The target is a DUF6974 domain-containing protein from Pseudomonadota: MDLQTFKQGTRLHPGWERGEEEGYMMSNTKPALINYTLETFANERDMHWHLSQWEKRKAEYYPKLKAAGLKKMTGTKVWNKKGEAALGWIFEYEDAESFKKCQEIFGAIAREEAEEVPVIRQAFRGIVFDEEIL

The starting binder is a nanobody (VHH): QVQLVESGGGLVQPGGSLRLSCAASGRGINDYAMNWVRQPPGKGLEWVSGISAKGGYKTYADSVEGRFTIIRDNDKKMVYLQMTSLKTEDTAVYYCARTGYPDSDSDYEGQGTQVTVSS

Predicted structure:
Amino acid sequence: MDLQTFKQGTRLHPGWERGEEEGYMMSNTKPALINYTLETFANERDMHWHLSQWEKRKAEYYPKLKAAGLKKMTGTKVWNKKGEAALGWIFEYEDAESFKKCQEIFGAIAREEAEEVPVIRQAFRGIVFDEEIL
Amino acid sequence: QVQLVESGGGLVQPGGSLRLSCAASGRGINDYAMNWVRQPPGKGLEWVSGISAKGGYKTYADSVEGRFTIIRDNDKKMVYLQMTSLKTEDTAVYYCARTGYPDSDSDYEGQGTQVTVSS
């Protein structure tokens, strides 16, 4: 991915609105929001160090994120890109308000990370339009 | 609006030196890790170097370690990349980037600065 494509792919989609909610009252009326973040590191050592710091932070931050409406967080190590040290993260939020609340918590995490290994992040956010459990 | 403005690129012979600068206008960079990334001709983005917010941790891609030094001056809101022993493989457009939140993009707002290493 070139840098120009990177920059254009990072904006929140502007059409996620709540003003059209007329005529139905289901428990799942609000769209779920999923964030995909790719983290890229200088090398494998920095990547593993970053993970080790997150392991130390989990106990403090998972309860806060859960209370703010983060429903699930999945971490993956990117394995099919030769020469890249990268992690993929999937964040599943209850709704857009939950995403906003979690931003404050992720801001606190980022402040703590500021003195640690640098990382490059690329994030994409989608409104769920289809889901099937097979 | 916030801009990261890269400068200091140019044409240089193999073995030469250059110092790149990244100036933040409008927004501060002092509370963020900062990075240099580069895009060689016809290739994808390559991470080069990073520095923690207060400068206590610096890291480099294996291909540049020992030749490049990342420096920051928080009073001036500047980040630099001191490049020495330049090789033709270092030819690229260089960008500085501010590390984003865990669920958000890193910030790449500049136009970059071209470094060309050729005989």
């Amino acid at each position: 991915m070139d840098l120009q494509t990177f920059k254009q792919g990072t904006r929140l989609h502007p059409g996620w609105e709540r003003g059209e909610e007329e005529g139905y009252m289901m428990s799942n009326t609000k769209p779920a929001l999923i964030n995909y973040t790719l983290e890229t590191f200088a090398n494998e050592r920095d990547m593993h160090w970053h993970l080790s710091q997150w392991e130390k932070r989990k106990a403090e931050y998972y309860p806060k994120l859960k209370a703010a409406g983060l429903k699930k967080m999945t971490g993956t190590k990117v394995w099919n890109k030769k020469g890249e040290a990268a992690l993929g993260w999937i964040f599943e939020y209850e709704d857009a308000e939950s995403f906003k609340k979690c931003q404050e918590i992720f801001g606190a995490i980022a402040r703590e990370e500021a003195e640690e290994v640098p990382v490059i992040r690329q994030a994409f956010r989608g409104i769920v339009f289809d889901e099937e459990i097979l | 609006q916030v801009q990261l403005v890269e400068s200091g690129g140019g044409l240089v012979q193999p073995g030469g030196s250059l110092r790149l600068s990244c100036a933040a206008s409008g927004r501060g960079i002092n509370d963020y890790a900062m990075n240099w990334v580069r895009q060689p001709p016809g290739k994808g983005l390559e991470w080069v170097s990073g520095i923690s917010a207060k400068g206590g941790y610096k890291t480099y891609a294996d291909s540049v370690e020992g030749r490049f030094t990342i420096i920051r001056d928080n009073d001036k809101k500047m980040v630099y990349l001191q490049m020495t022993s330049l090789k033709t493989e270092d030819t690229a457009v260089y960008y500085c980037a501010r590390t984003g939140y865990p669920d958000s993009d890193s910030d790449y707002e500049g136009q970059g600065t071209q470094v060309t290493v050729s005989s």

The site combines a target helix carrying Phe106, Ala110 and Arg111, a loop from Ala114 to Val119, and a strand from Ile120 to Arg125. The binder's second complementarity-determining region (CDR2) meets the loop, its framework covers target Ile120, and its CDR3 lies against the helix and strand.

All structures and binding effects here are computed, not measured. Numbering runs sequentially along each chain, without an antibody scheme, and residues belong to the binder unless marked as the target's. Each trial modifies the reference, meaning the best design so far.

## Trial 1

What do Tyr101Phe, Asp105Glu and Ser106Glu do together in CDR3?

Predicted binding is weaker. In the reference, Tyr101 rests on target Gly107 and Ala110, while Asp105 and Ser106 hydrogen-bond to the backbone of target Ala123 and Arg121, respectively. Longer side chains may overshoot that backbone, but the variant has no reliable pose and no single replacement can be blamed.

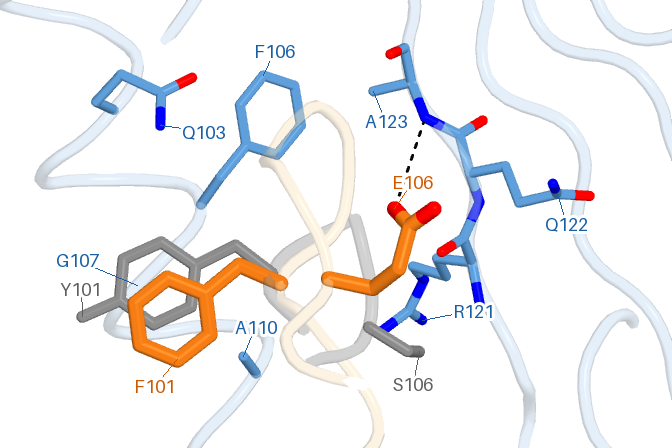
Tyr101Phe and Ser106Glu, with old side chains gray and new ones orange, near target Gly107, Ala110 and Arg121 in blue. Dashes in these pictures mark polar contacts in a single prediction; the text goes by what most predictions agree on, which may be fewer bonds.

## Trial 2

How does the binder fare with Ala33Val in CDR1 and Ala53His in CDR2?

The pair is predicted to be strongly deleterious. Ala33 normally touches target Pro118, and Ala53 makes a backbone hydrogen bond with target Ala114. The model cannot place the variant confidently, so crowding of this loop by the larger side chains is only a plausible guess.

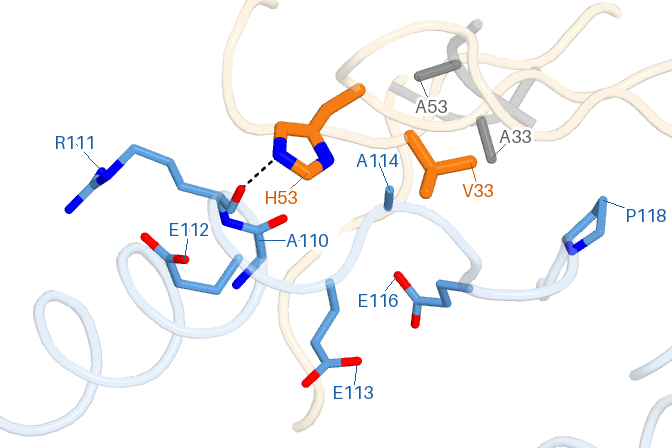
Ala53His and Ala33Val near target Ala114, Glu116 and Pro118.

## Trial 3

What follows from Tyr101Asp in CDR3?

Predicted affinity rises, and this design becomes the reference. Aspartate keeps the tyrosine's contact with target Ala110, gives up target Gly107 and forms a salt bridge with target Arg111. Next door, the Pro102 backbone gains a hydrogen bond to target Thr37, although Asp103 loses its contacts with target Asn35 and Phe91. Pairing an acid with the helix's positive charge probably contributes to the gain.

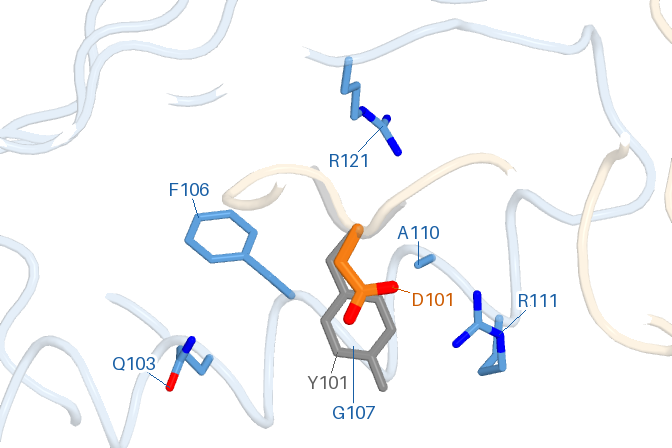
Tyr101Asp beside target Gly107, Ala110 and Arg111.

## Trial 4

How does Pro102His, one position along, compare?

By the model, the variant is less likely to bind. Proline sits against target Phe106, Ala110 and Arg121. Histidine leaves target Ala110 but adds hydrogen bonds to target Glu113 and Arg121, while Ser104 loses its bond to target Arg125. The new polar contacts may not repay the loss of proline's ring, which restrains the backbone.

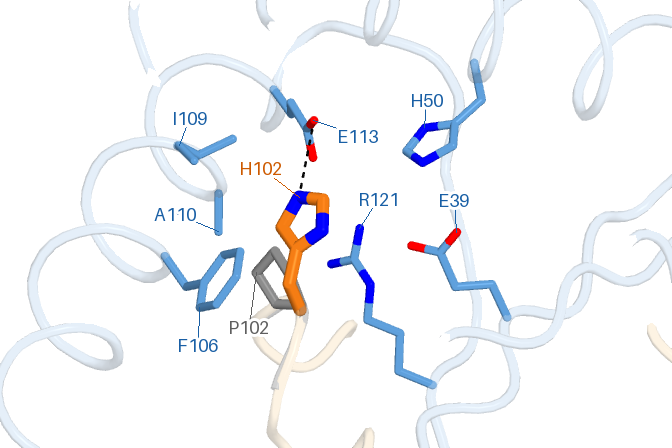
Pro102His among target Phe106, Glu113 and Arg121.

## Trial 5

What is the effect of Gly100Asp with Pro102Tyr in CDR3?

Predicted affinity falls. Position 100 keeps its backbone bond to target Arg121, and Tyr102 adds a hydrogen bond to target Glu113. However, Asp101, Asp103 and Ser104 lose contacts with target Ala110, Phe106 and Arg125, respectively. Glycine and proline both have unusual backbone preferences, so either replacement could be distorting the loop.

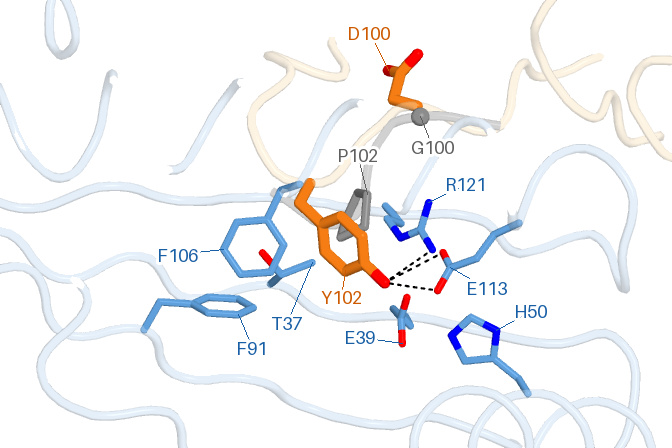
Pro102Tyr and Gly100Asp near target Thr37, Phe106, Glu113 and Arg121.

## Trial 6

Where does Pro102Ala leave the design?

It is predicted to be deleterious. Alanine still reaches target Phe106, but loses proline's contacts with target Ala110 and Arg121 and the backbone bond to target Thr37. Since a small residue also fares worse, excess bulk cannot be the whole story here, and proline's particular shape seems to matter.

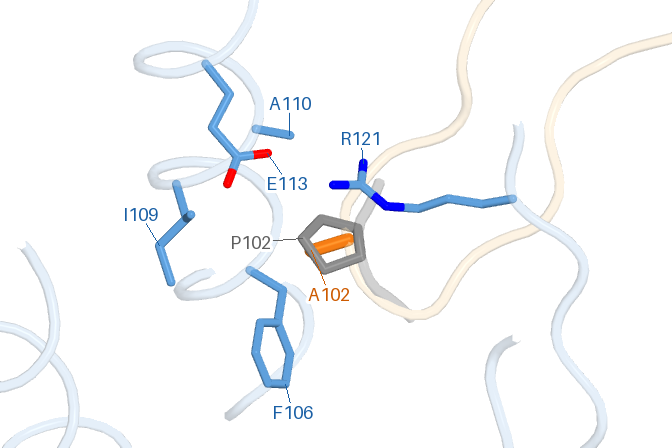
Pro102Ala beside target Phe106, Ala110 and Arg121.

## Trial 7

What does Lys54Ser do in CDR2?

Predicted binding is much weaker. Lysine lies along target Glu115 and bonds to it through the backbone. Serine keeps that bond and trades the packing for a side-chain hydrogen bond. Meanwhile, the backbones of Ala53 and Gly56 release target Glu115, and Ser106 parts from target Ile120. In this setting, lysine's length and positive charge may help seat CDR2 around the acid.

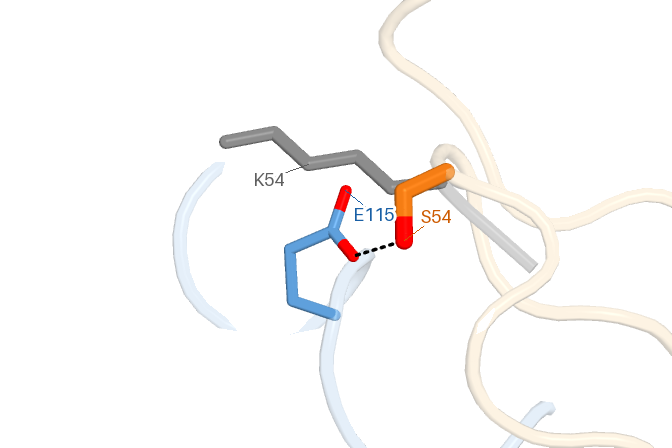
Lys54Ser next to target Glu115.

## Trial 8

How do Ser52Tyr, Asp101Tyr and Pro102Asn act together?

The model finds this design far less likely to bind and gives it no dependable pose. The replacements remove the serine that hydrogen-bonds to target Glu115, the acid paired with target Arg111 and the proline against target Phe106. With CDR2 and CDR3 altered at once, their shares cannot be separated.

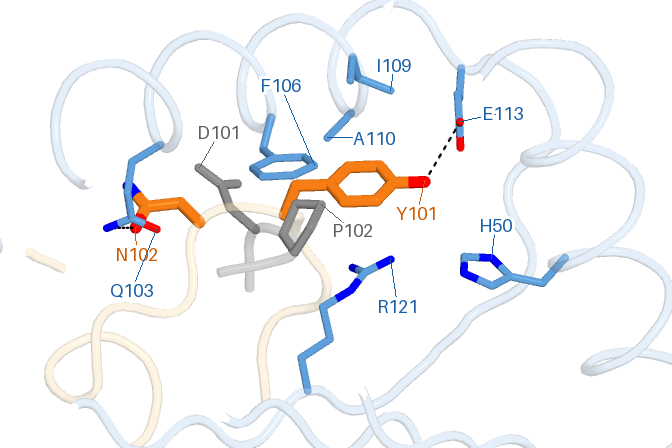
Asp101Tyr and Pro102Asn near target Phe106, Ala110 and Arg121.

## Trial 9

What comes of Gly50Lys, Asp105Gln and Tyr108Phe?

Predicted affinity falls sharply. In the reference, Gly50, just before CDR2, grazes target Pro118, Asp105 bonds to the backbone of target Ala123, and Tyr108 leans on target Ile120. Lysine might lack room where glycine sits, but the variant's placement is too uncertain to tell.

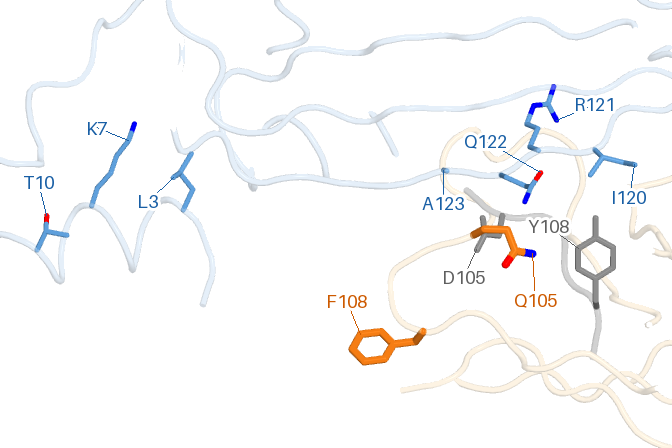
Asp105Gln and Tyr108Phe near target Ile120, Gln122 and Ala123.

## Trial 10

What happens with Ser52Arg in CDR2?

The replacement is predicted to be highly deleterious. Serine hydrogen-bonds to the side chain of target Glu115, whereas arginine bonds to its backbone and forms no salt bridge. Ala53 and Gly56 lose their backbone bonds to that glutamate, and Pro102 loses its bond to target Thr37. With these neighbours, the long side chain appears to shift how the binder sits.

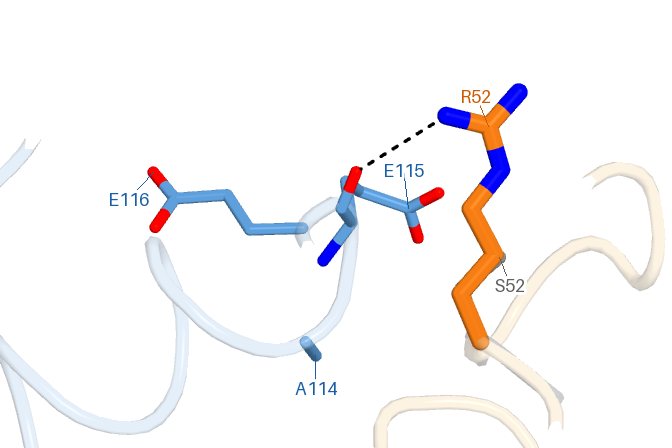
Ser52Arg beside target Ala114, Glu115 and Glu116.

## Trial 11

How does CDR3 respond to Pro102Ile and Ser104Phe?

Modelled binding is weaker. Ile102 leaves target Ala110 and reaches target Glu39, Trp89 and Phe91. Phe104 lies against target Gln103 and Arg125 but cannot make serine's hydrogen bond to that arginine, and Ala53 and Gly56 again release target Glu115. The added nonpolar surface apparently does not offset what is lost.

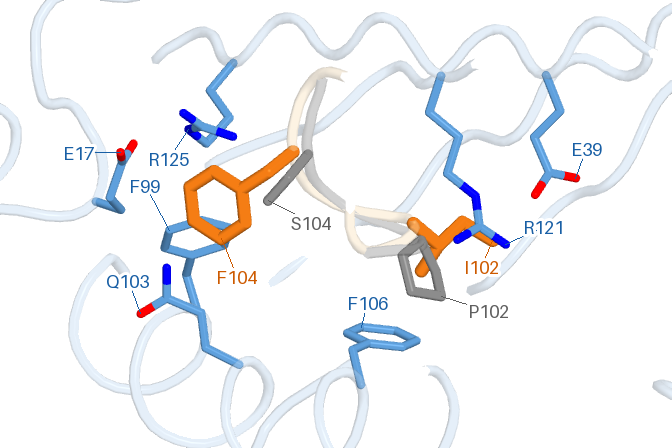
Pro102Ile and Ser104Phe among target Glu39, Gln103, Phe106 and Arg125.

## Trial 12

What results from Tyr32Ile in CDR1 with Pro102Ala and Tyr108His in CDR3?

Binding becomes much less likely, by the model. The reference's Tyr32 and Tyr108 touch target Arg111 and Ile120, respectively, and no trustworthy pose shows what their successors do. Pro102Ala alone costs less, which suggests that losing one or both tyrosines adds to the penalty.

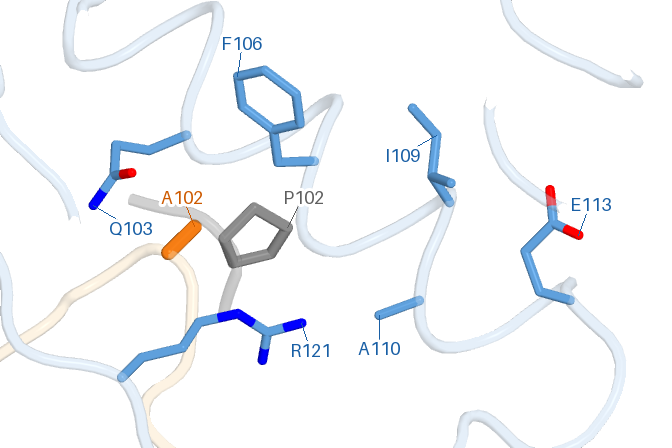
Pro102Ala near target Phe106, Ile109 and Ala110.

## Trial 13

What is the combined effect of Lys54Ser, Thr59Val and Asp107Leu?

The set is predicted to be beneficial, and all three join Asp101 in the reference. Just past CDR2, Val59 gives up threonine's hydrogen bond to target Asp46, keeps target Pro118 and adds target Ala42, a nonpolar pairing that suits valine. Leu107, in CDR3, has no steady target contact, like the aspartate before it.

Ser54 hydrogen-bonds to target Glu115, while Ser52, Ala53 and Gly56 lose their bonds to it, so that network appears dispensable here. Because Lys54Ser alone is strongly unfavorable, Val59, Leu107 or both presumably compensate, but neither is tested separately.

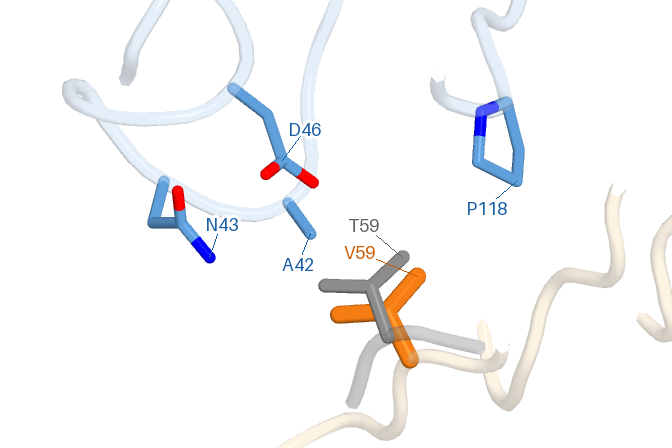
Thr59Val among target Ala42, Asp46 and Pro118.

## Trial 14

What difference does Asp103Glu make in CDR3?

Computed affinity falls. Aspartate touches target Phe106 and bonds through its backbone to target Arg125. Glutamate keeps these contacts, reaches target Phe91 and Phe99, and hydrogen-bonds to target Tyr93. Elsewhere, Trp47, Ala53 and Ser54 lose interactions with target Ile120, Ala114 and Glu115, respectively. Pushing a charge further among aromatic rings may be costly, or may tilt the binder.

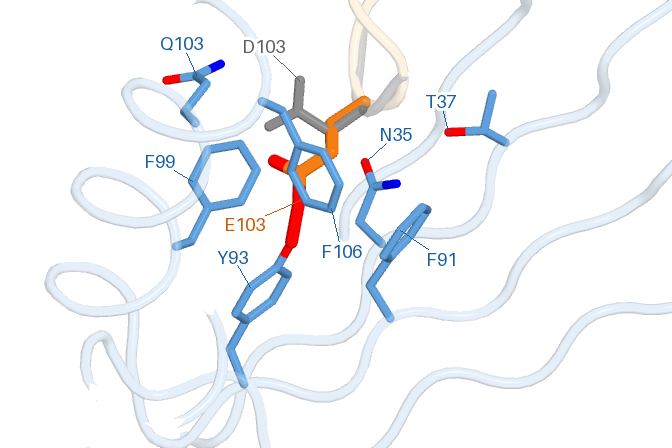
Asp103Glu among target Phe91, Tyr93, Phe99 and Phe106.

## Trial 15

How does the current reference take Pro102Thr?

Predicted binding is far weaker. Threonine retains target Thr37 and Phe106 as partners and gains target Phe91, but loses target Ile109, Ala110 and Arg121. Contacts with the target loop also shift from CDR2 toward CDR1. This again suggests that proline's ring both fits the helix surface and helps position the binder.

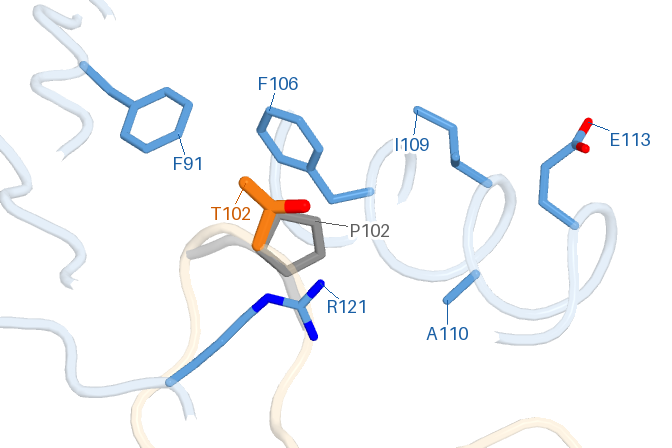
Pro102Thr among target Phe91, Phe106, Ile109 and Ala110.

## Trial 16

What do Asp31Asn and Tyr32Ile in CDR1 yield alongside Gly50Arg?

Together they are predicted to be severely deleterious. In the reference, Asp31 rests against target Arg111, while Tyr32 and Gly50 only brush target Ala110 and Pro118. As in trial 9, a long basic residue at position 50 accompanies an unresolved pose, which hints at crowding without isolating it.

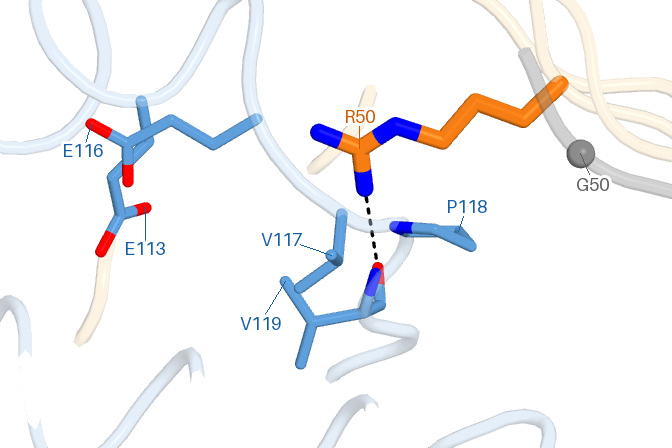
Gly50Arg near target Val117, Pro118 and Val119.

## Trial 17

How does CDR2 fare with Ser52Arg and Ser54Tyr?

Predicted binding is stronger, and both replacements are kept. Arg52 maintains serine's contact with target Glu115 and adds a bond to its backbone. Tyr54 exchanges a hydrogen bond to that glutamate for packing against target Ala114. In CDR1, Arg27 gains a salt bridge with target Glu104, though it also nears the like charge of target Arg111, and Ala53 loses its backbone bond to target Ala114.

The contrast with trial 10 suggests that arginine depends on its surroundings. Here it displaces no Ser52 hydrogen bond and has no positive Lys54 nearby. Positions 59 and 107 differ too, however, and neither new residue can claim the gain alone.

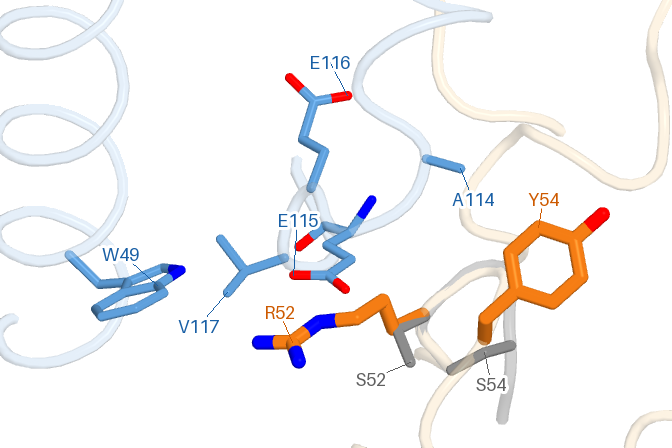
Ser52Arg and Ser54Tyr near target Ala114, Glu115 and Glu116, with the old binder laid onto the new pose.

## The resulting design

The best design comes from trial 17 and is predicted to bind far more strongly than the start. It carries Ser52Arg, Lys54Tyr, Thr59Val, Tyr101Asp and Asp107Leu.

Its sequence is: QVQLVESGGGLVQPGGSLRLSCAASGRGINDYAMNWVRQPPGKGLEWVSGIRAYGGYKVYADSVEGRFTIIRDNDKKMVYLQMTSLKTEDTAVYYCARTGDPDSDSLYEGQGTQVTVSS

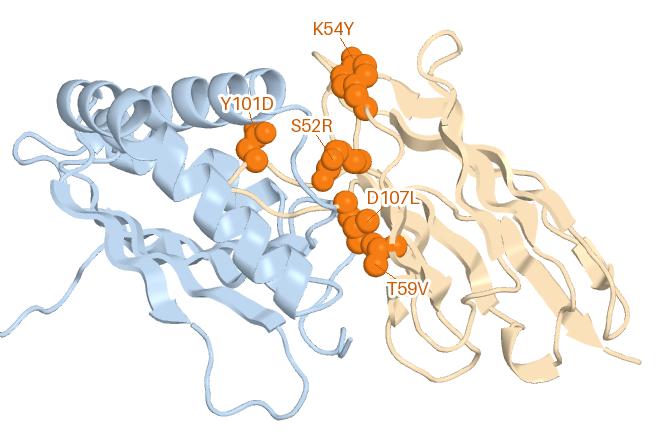
The whole final complex, with the target pale blue, the binder pale orange and side chains that differ from the start as orange spheres.

## What this target wants

The predictions favor a CDR3 that hydrogen-bonds along the target from Val119 to Arg125, using small or short polar residues: Thr99, Gly100, Asp103, Ser104, Asp105 and Ser106. Proline at 102, against target Phe106, outperforms every alternative tried. Aspartate is preferred to tyrosine at 101, although its salt bridge is absent from the final model, where it rests on target Phe106 and Gly107.

Around this core, the favored design covers target Ile120 with Asn35 and Trp47, and target Pro118 with aromatic Tyr57 and nonpolar Val59. At target Ala114 and Glu115, binder positions 52 and 54 are best judged together, with arginine and tyrosine favored in the presence of Val59 and Leu107.

The predictions argue against replacing Pro102, lengthening Asp103, or adding contacts in one place at the expense of others. More tentatively, since these changes occur only in combinations, they disfavor larger residues at 33, 50 and 53, longer or bulkier ones from 104 to 106, and the loss of Tyr32 or Tyr108.